Engineer: The target is a DUF4288 domain-containing protein from Streptomyces, possibly just one domain of it, and the binder is a 93-residue minibinder.

Target sequence: MSEIRRDEWVGMTKSARRYEPFWESVRVAEAQGRPVMHVVKVGKFIMQASTDIELAKLFAEHQIFDQDEVGEFDWVPDEFEVLHLRFKNTRTGEWESTIQSISTVPALPDVPK

Starting binder sequence: SMEAYIEERDALLREARRSVDRMKEGEAARKIKRKLERLEFFFAFLKGNVEIYGPDDEELQELFAEFDREFAKLVRAIIEYEVKYMGKPALFN

Predicted complex (target, then binder):
């Protein structure tokens, strides 16, 4: 394999990021049978991860401090397909946003032999 | 200092745990116990992130403030339980 200069490598990675949105990368990985990880975050901080989206959701839902006030949960996607947790407060009848989110990250391809 | 803050909050959590461990079995006690468990886990998670991001990280400071607010709610719940079911407050004295 020919040598790739550092500036060529940087240009290639920037170009790839510009033309392939994150959610499309997840769909590509799934189509190729590569695993994806569902990462539970509180703000910017990573708390837990799972290959099972339903387990990741359950984990995040169980971290809500005032469970008595929770009537139902909703996972709302943003423009980057990050899922944001909110719950309906049984006392007020209003939806409350949390700072918990789930980002789905594709596994890198296996390294060729 | 962050070290002093953490030591104080760890001590407060131990006091709350002692009070919760003295509660009689029942739904009210189980609900309080679960809230304490969530706060213990959350505080440990925050402490771990101090080592990664440093004590002055603004977003981390906001989460420590949230811990303090939720812990205050837990303290009130414990004291209310103690008055109702044990006749007098016992937490922190």
């Amino acid at each position: 394999m020919s040598e790739i200069r550092r500036d060529e490598w940087v240009g290639m990675t920037k170009s790839a990021r510009r033309y392939e949105p994150f959610w499309e990368s997840v769909r590509v990985a799934e189509a190729q049978g590569r695993p994806v990880m569902h990462v539970v975050k509180v703000g910017k901080f990573i708390m837990q991860a799972s290959t099972d989206i339903e387990l990741a959701k359950l984990f995040a839902e169980h971290q809500i401090f005032d469970q008595d006030e929770v009537g139902e949960f909703d996972w709302v996607p943003d423009e980057f397909e990050v899922l944001h947790l909110r719950f309906k407060n049984t006392r007020t009848g209003e939806w409350e946003s949390t700072i918990q989110s789930i980002s789905t990250v594709p596994a890198l391809p296996d390294v060729p032999k | 200092s962050m070290e002093a803050y953490i030591e104080e909050r760890d001590a407060l959590l131990r006091e709350a745990r002692r009070s919760v461990d003295r509660m009689k079995e029942g739904e009210a006690a189980r609900k309080i116990k679960r809230k304490l468990e969530r706060l213990e886990f959350f505080f440990a998670f925050l402490k771990g992130n101090v080592e990664i991001y440093g004590p002055d990280d603004e977003e981390l400071q906001e989460l420590f403030a949230e811990f303090d607010r939720e812990f205050a709610k837990l303290v009130r719940a414990i004291i209310e339980y103690e008055v109702k079911y044990m006749g007098k407050p016992a937490l922190f004295n």

What does the site look like?

Analyst: One part is a set of target strands carrying V42, F45 and M47, with K44 in an adjoining loop. Another is the target loop bearing F65 and D66, followed by D68 in a helix. The binder lies against both with its second and third helices. All structures and outcomes here are computed rather than measured, and each effect reflects how a prediction model rates the interface.

Engineer: Does D57S/L60Q weaken or strengthen the binder's association with the target?

Analyst: It is predicted to weaken it, so the starting design stays the parent. The binder's loop residue D57 forms a salt bridge with target K44, whereas serine only grazes target F45. In helix 3, Q60 still rests on that ring, but is more polar than leucine. Binder Y53 also loses its packing against target K44. Either mutation could be responsible.

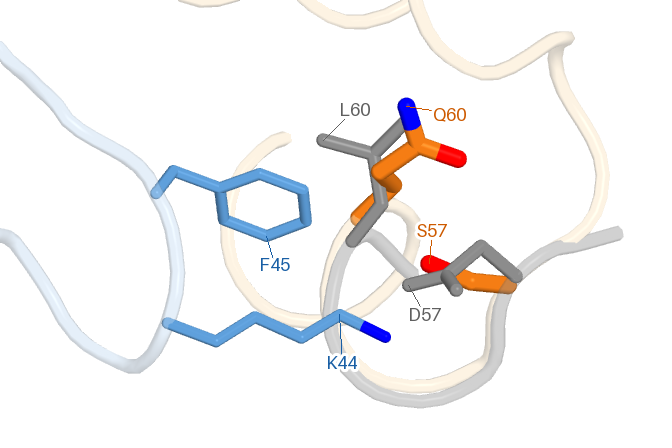
D57S/L60Q beside target K44 and F45, with old side chains gray, new ones orange and target residues blue. Only one of the repeated predictions is pictured each time, with dashes for its possible hydrogen bonds; the text counts only contacts that most of the models share.

Engineer: Does N49K bring about stronger binding than the parent's?

Analyst: No, predicted binding about matches it. In helix 2, lysine keeps asparagine's contact with target F45 and adds a hydrogen bond to the backbone of target I46, while binder E59 picks up target G43. These additions bring no clear benefit, and the mutation isn't kept.

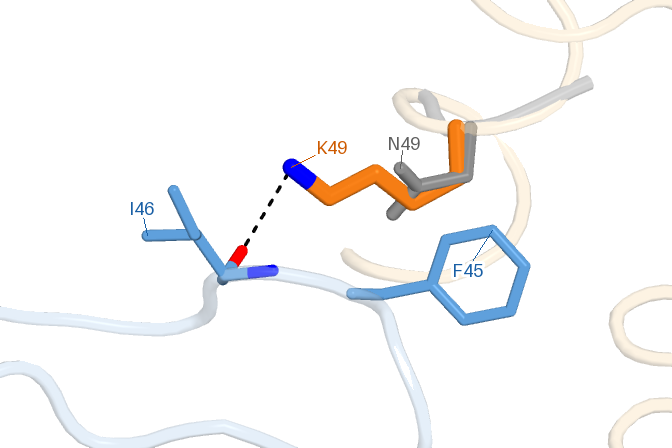
N49K with target F45 and I46.

Engineer: Does L60A disrupt the association?

Analyst: Yes, in the prediction it does. The binder's leucine lies against target F45, and alanine hardly reaches it. Binder E59 again gains target G43, but losing hydrophobic cover over the ring probably matters more. L60 stays.

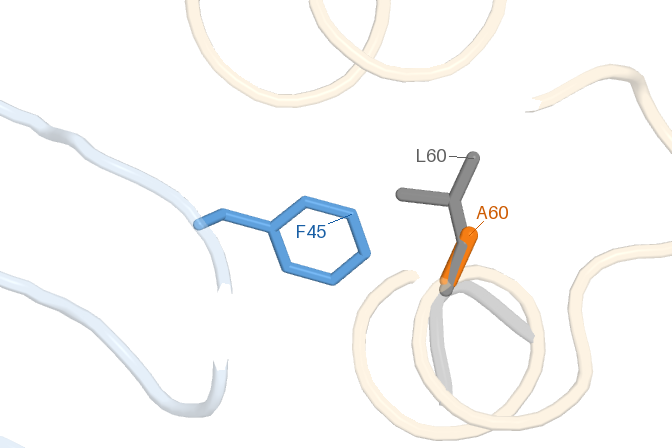
L60A next to target F45.

Engineer: Is F45L/E59F weakening or strengthening?

Analyst: Strongly weakening, by the prediction. In the parent, the binder's own F45, in helix 2, sits against target V42, F45 and M47. Binder E59, in helix 3, lies along target K44 and F45 and hydrogen-bonds to the K44 backbone. The new design has no reliable docked position, so I can't describe its contacts or divide the blame.

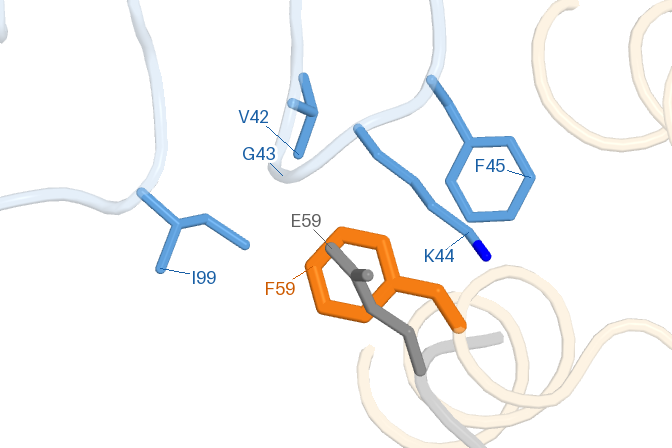
E59F among target V42, G43, K44, F45 and I99.

Engineer: Does E59F/L63V give stronger binding than the parent?

Analyst: No, predicted binding is far weaker, and again the binder can't be placed with confidence. Valine shortens a helix 3 side chain that rests on target V42 and F45, and phenylalanine can't make E59's hydrogen bond. E59F is a suspect because both designs share it, but it appears in neither alone. Both are dropped.

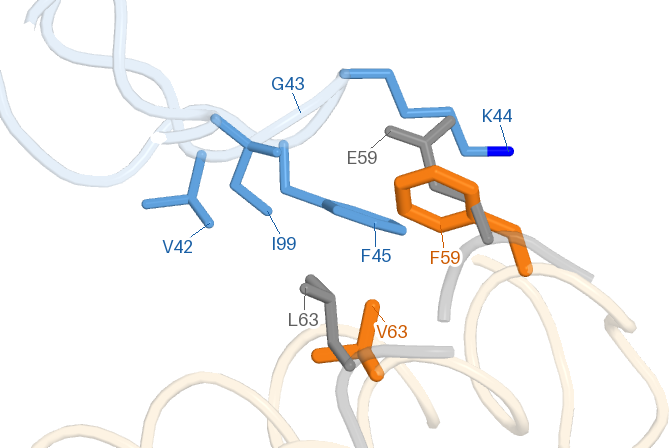
E59F/L63V laid onto the parent's pose, with target V42, G43, K44, F45 and I99.

Engineer: Does K31F/K73E disrupt the association?

Analyst: No, the modelled association is essentially unaffected. In helix 2, K31's salt bridge with target D68 gives way to a ring lying against that residue. In helix 3, K73's bridge with target D66 disappears, and glutamate finds no lasting partner. These bridges may be worth little, as is common for solvent-exposed pairs, or the new packing may offset their loss. The parent is unchanged.

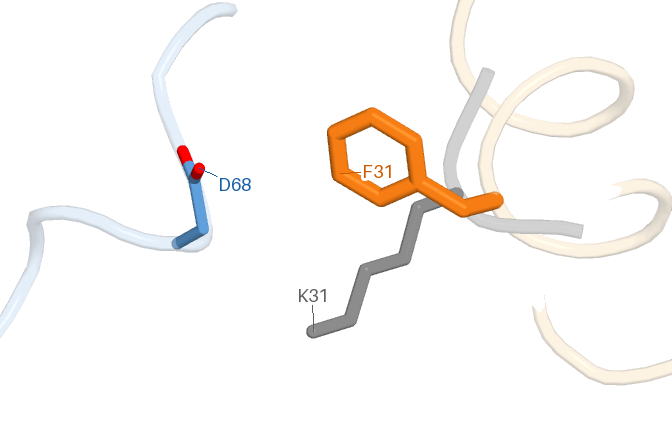
K31F beside target D68.

Engineer: Which way does E70Q move the association?

Analyst: It is predicted to strengthen it, and this design becomes the parent. Binder E70, in helix 3, leans on target F65 but puts a negative charge near target D66. Glutamine has almost the same shape and keeps the F65 contact without the charge. Relief of that repulsion is the likely explanation.

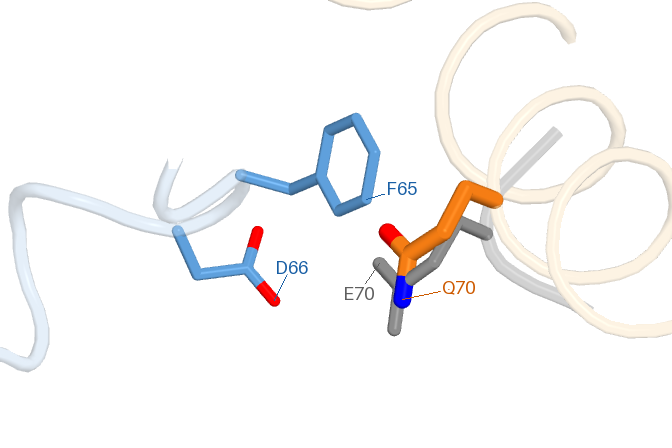
E70Q with target F65 and D66.

Engineer: Does K35R bind more strongly than this new parent?

Analyst: No, the two are predicted to bind about equally. In helix 2, arginine preserves the salt bridge with target D66 and adds packing against target F65 and D66. Binder R38 gains a hydrogen bond to the F65 backbone, but binder K73 loses its bridge to D66. The gains and the loss may cancel, and the parent keeps its lysine.

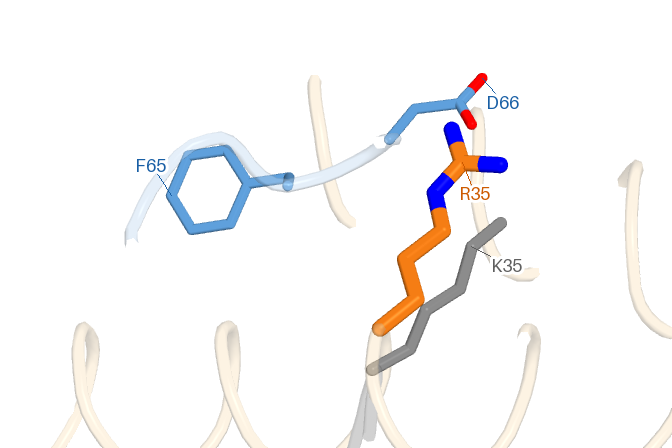
K35R with target F65 and D66.

Engineer: Is L39F disruptive?

Analyst: No, the predicted association hardly changes. Either side chain at this helix 2 position meets target F65. Binder R38 gains contact with target Q63 and the F65 backbone, and binder F42 reaches target M47, while K73 loses its bridge to target D66. Leucine seems to be enough here, and it stays.

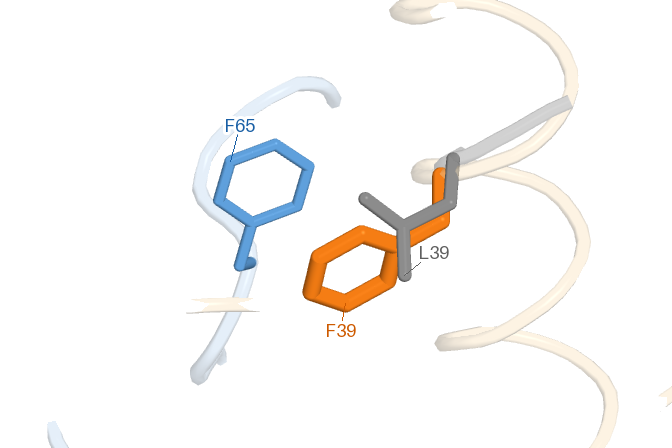
L39F against target F65.

Engineer: Does E66Y weaken the association or strengthen it?

Analyst: It strengthens it in the model, so Y66 joins Q70 in the parent. The binder's E66, in helix 3, has no persistent contact with the target, whereas tyrosine settles against target F65 and I99. Binder F42 now reaches I99 too, K35 leans on target F65, and R38 on target Q63. The ring probably buries hydrophobic surface that glutamate leaves uncovered.

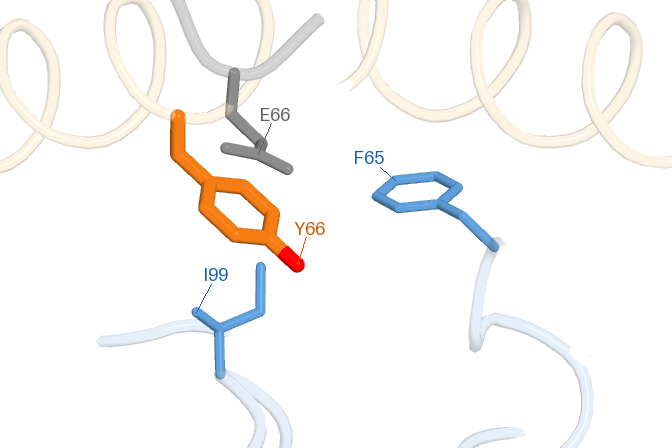
E66Y with target F65 and I99.

Engineer: Does L63N improve on the parent's binding?

Analyst: No, binding is expected to weaken sharply. The binder's leucine fits against target V42 and F45, while asparagine only brushes those residues and target I99. Its short, polar side chain probably leaves the hydrophobic patch poorly covered. A new hydrogen bond from binder R38 to the backbone of target I64 doesn't make up for it, and the design is set aside.

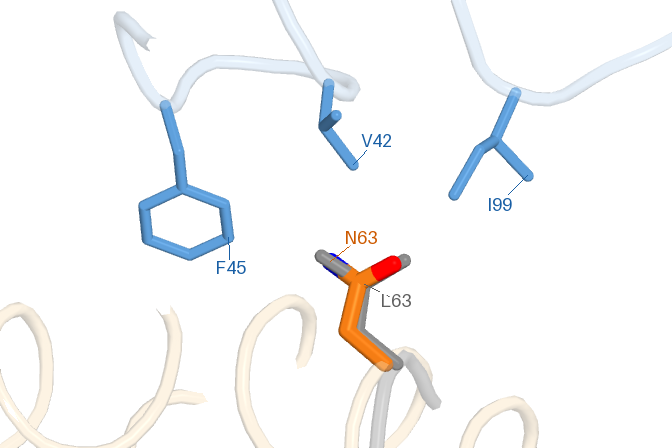
L63N near target V42, F45 and I99.

Engineer: Does K35R/L63K disrupt the association?

Analyst: No, it is predicted to promote it, and both mutations enter the parent. Binder K63 keeps the packing on target V42 and F45, presumably through its long carbon chain. R35 keeps the bridge to target D66 and packs there instead of on F65. Binder K31 gains a bridge to target D68, F42 reaches target V42, and R38 trades contact with target Q63 for a hydrogen bond to the F65 backbone. Binder K73 loses its D66 bridge.

Engineer: Can you tell which mutation matters?

Analyst: Not firmly. K35R alone makes little difference in an earlier parent, which hints at L63K, but the background has changed and L63K doesn't appear alone. The credit belongs to the pair.

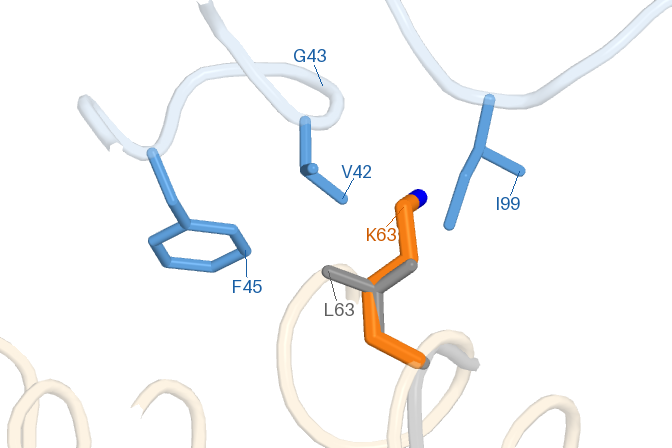
L63K among target V42, G43, F45 and I99.

Engineer: Does F45L by itself weaken or strengthen the association?

Analyst: The prediction is that it weakens it. The binder's phenylalanine spans target V42, F45, I46 and M47, and leucine retains only M47, though binder R38 regains target Q63. Being hydrophobic apparently isn't enough where a broad ring is needed to cover the strands. The phenylalanine stays.

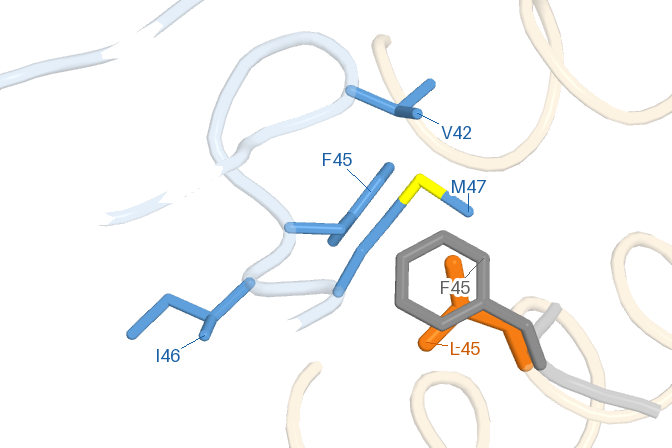
Binder mutation F45L with target V42, F45, I46 and M47.

Engineer: Does D57I yield stronger binding than the parent?

Analyst: No, predicted binding weakens. Isoleucine gives up the salt bridge with target K44 and makes only glancing contact with it and target F45. Binder Y53 also loses K44, as it does with D57S/L60Q, and binder K63 loses target F45. The aspartate may hold K44 where the tyrosine can lie against it, and it remains in the parent.

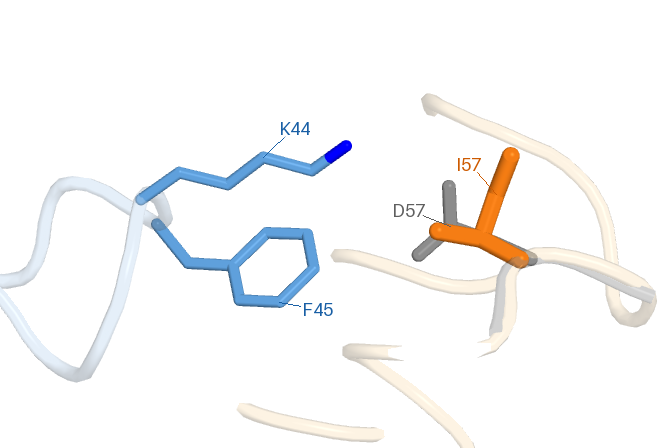
D57I beside target K44 and F45.

Engineer: Does Y53K disrupt the association?

Analyst: Yes, severely in the prediction, so Y53 is retained. This helix 2 tyrosine lies against both target K44 and F45. Lysine keeps only F45, and binder K63 slips off that ring. Losing the broad aromatic face probably hurts, and a positive charge near target K44 may add to the cost.

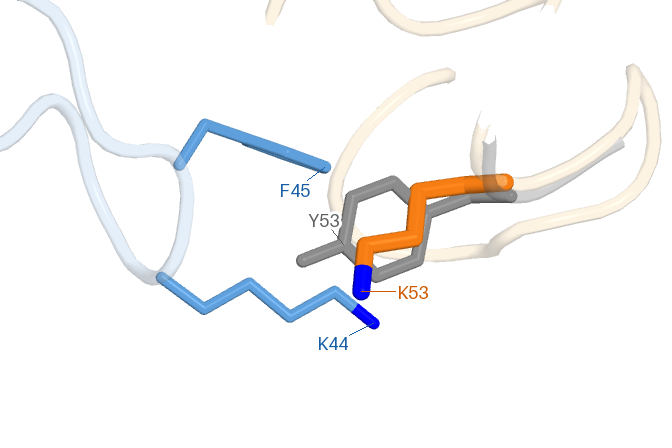
Y53K with target K44 and F45.

Engineer: And does K31Y/Q70I weaken or strengthen it?

Analyst: It is predicted to weaken it, so the parent stands. Binder Y31 replaces the salt bridge to target D68 with hydrogen bonds to that residue and the backbone of target Q67 and D68. I70 still rests on target F65. Binder K73 regains its bridge to target D66 and R38 regains target Q63, but R35 loses its packing on D66, and R38 its bond to the F65 backbone. These mixed changes don't clearly explain the decline or single out either mutation.

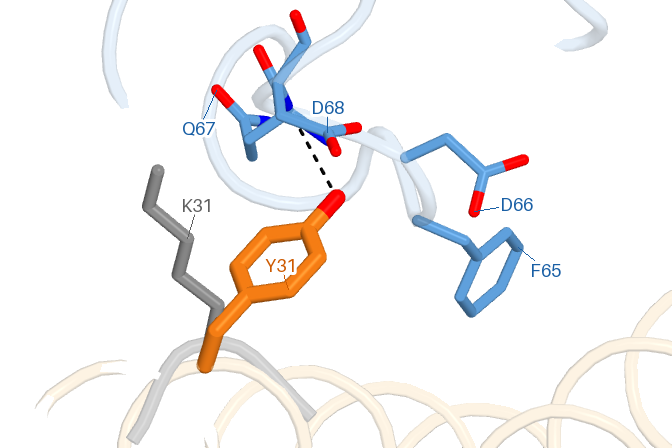
K31Y near target F65, D66, Q67 and D68.

Engineer: Which design is best overall?

Analyst: The one carrying K35R/L63K/E66Y/Q70, that is, four changes from the start including E70Q. Its predicted binding is far stronger than the starting design's, and its interface is modelled with confidence.

Final binder sequence: SMEAYIEERDALLREARRSVDRMKEGEAARKIKRRLERLEFFFAFLKGNVEIYGPDDEELQEKFAYFDRQFAKLVRAIIEYEVKYMGKPALFN

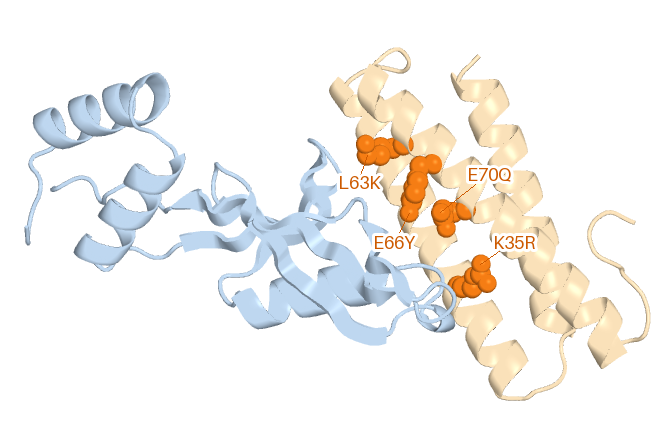
The whole final complex, with the target pale blue, the binder pale orange and side chains that differ from the start as orange spheres.

Engineer: So what does this target want from a binder?

Analyst: The predictions favor thorough coverage of two hydrophobic patches. Over the target strands around V42, F45 and M47, they favor aromatic rings at binder positions 45 and 53, leucine at 60, and a side chain with enough carbon to pack at 63, either leucine or, alongside R35, lysine. Over target F65 and I99, they favor tyrosine at binder 66, next to F42, with leucine or phenylalanine at 39.

For charge, they favor binder D57 opposite target K44, and neutral glutamine at 70 near target D66. Lysine or arginine at binder 35 pairs with D66. Keeping binder E59 is prudent, though that evidence comes only from paired mutations.

They disfavor shrinking the side chains over the strands, putting asparagine at binder 63 or lysine at 53, and placing an acid at 70. An extra hydrogen bond or salt bridge is no guarantee of stronger predicted binding.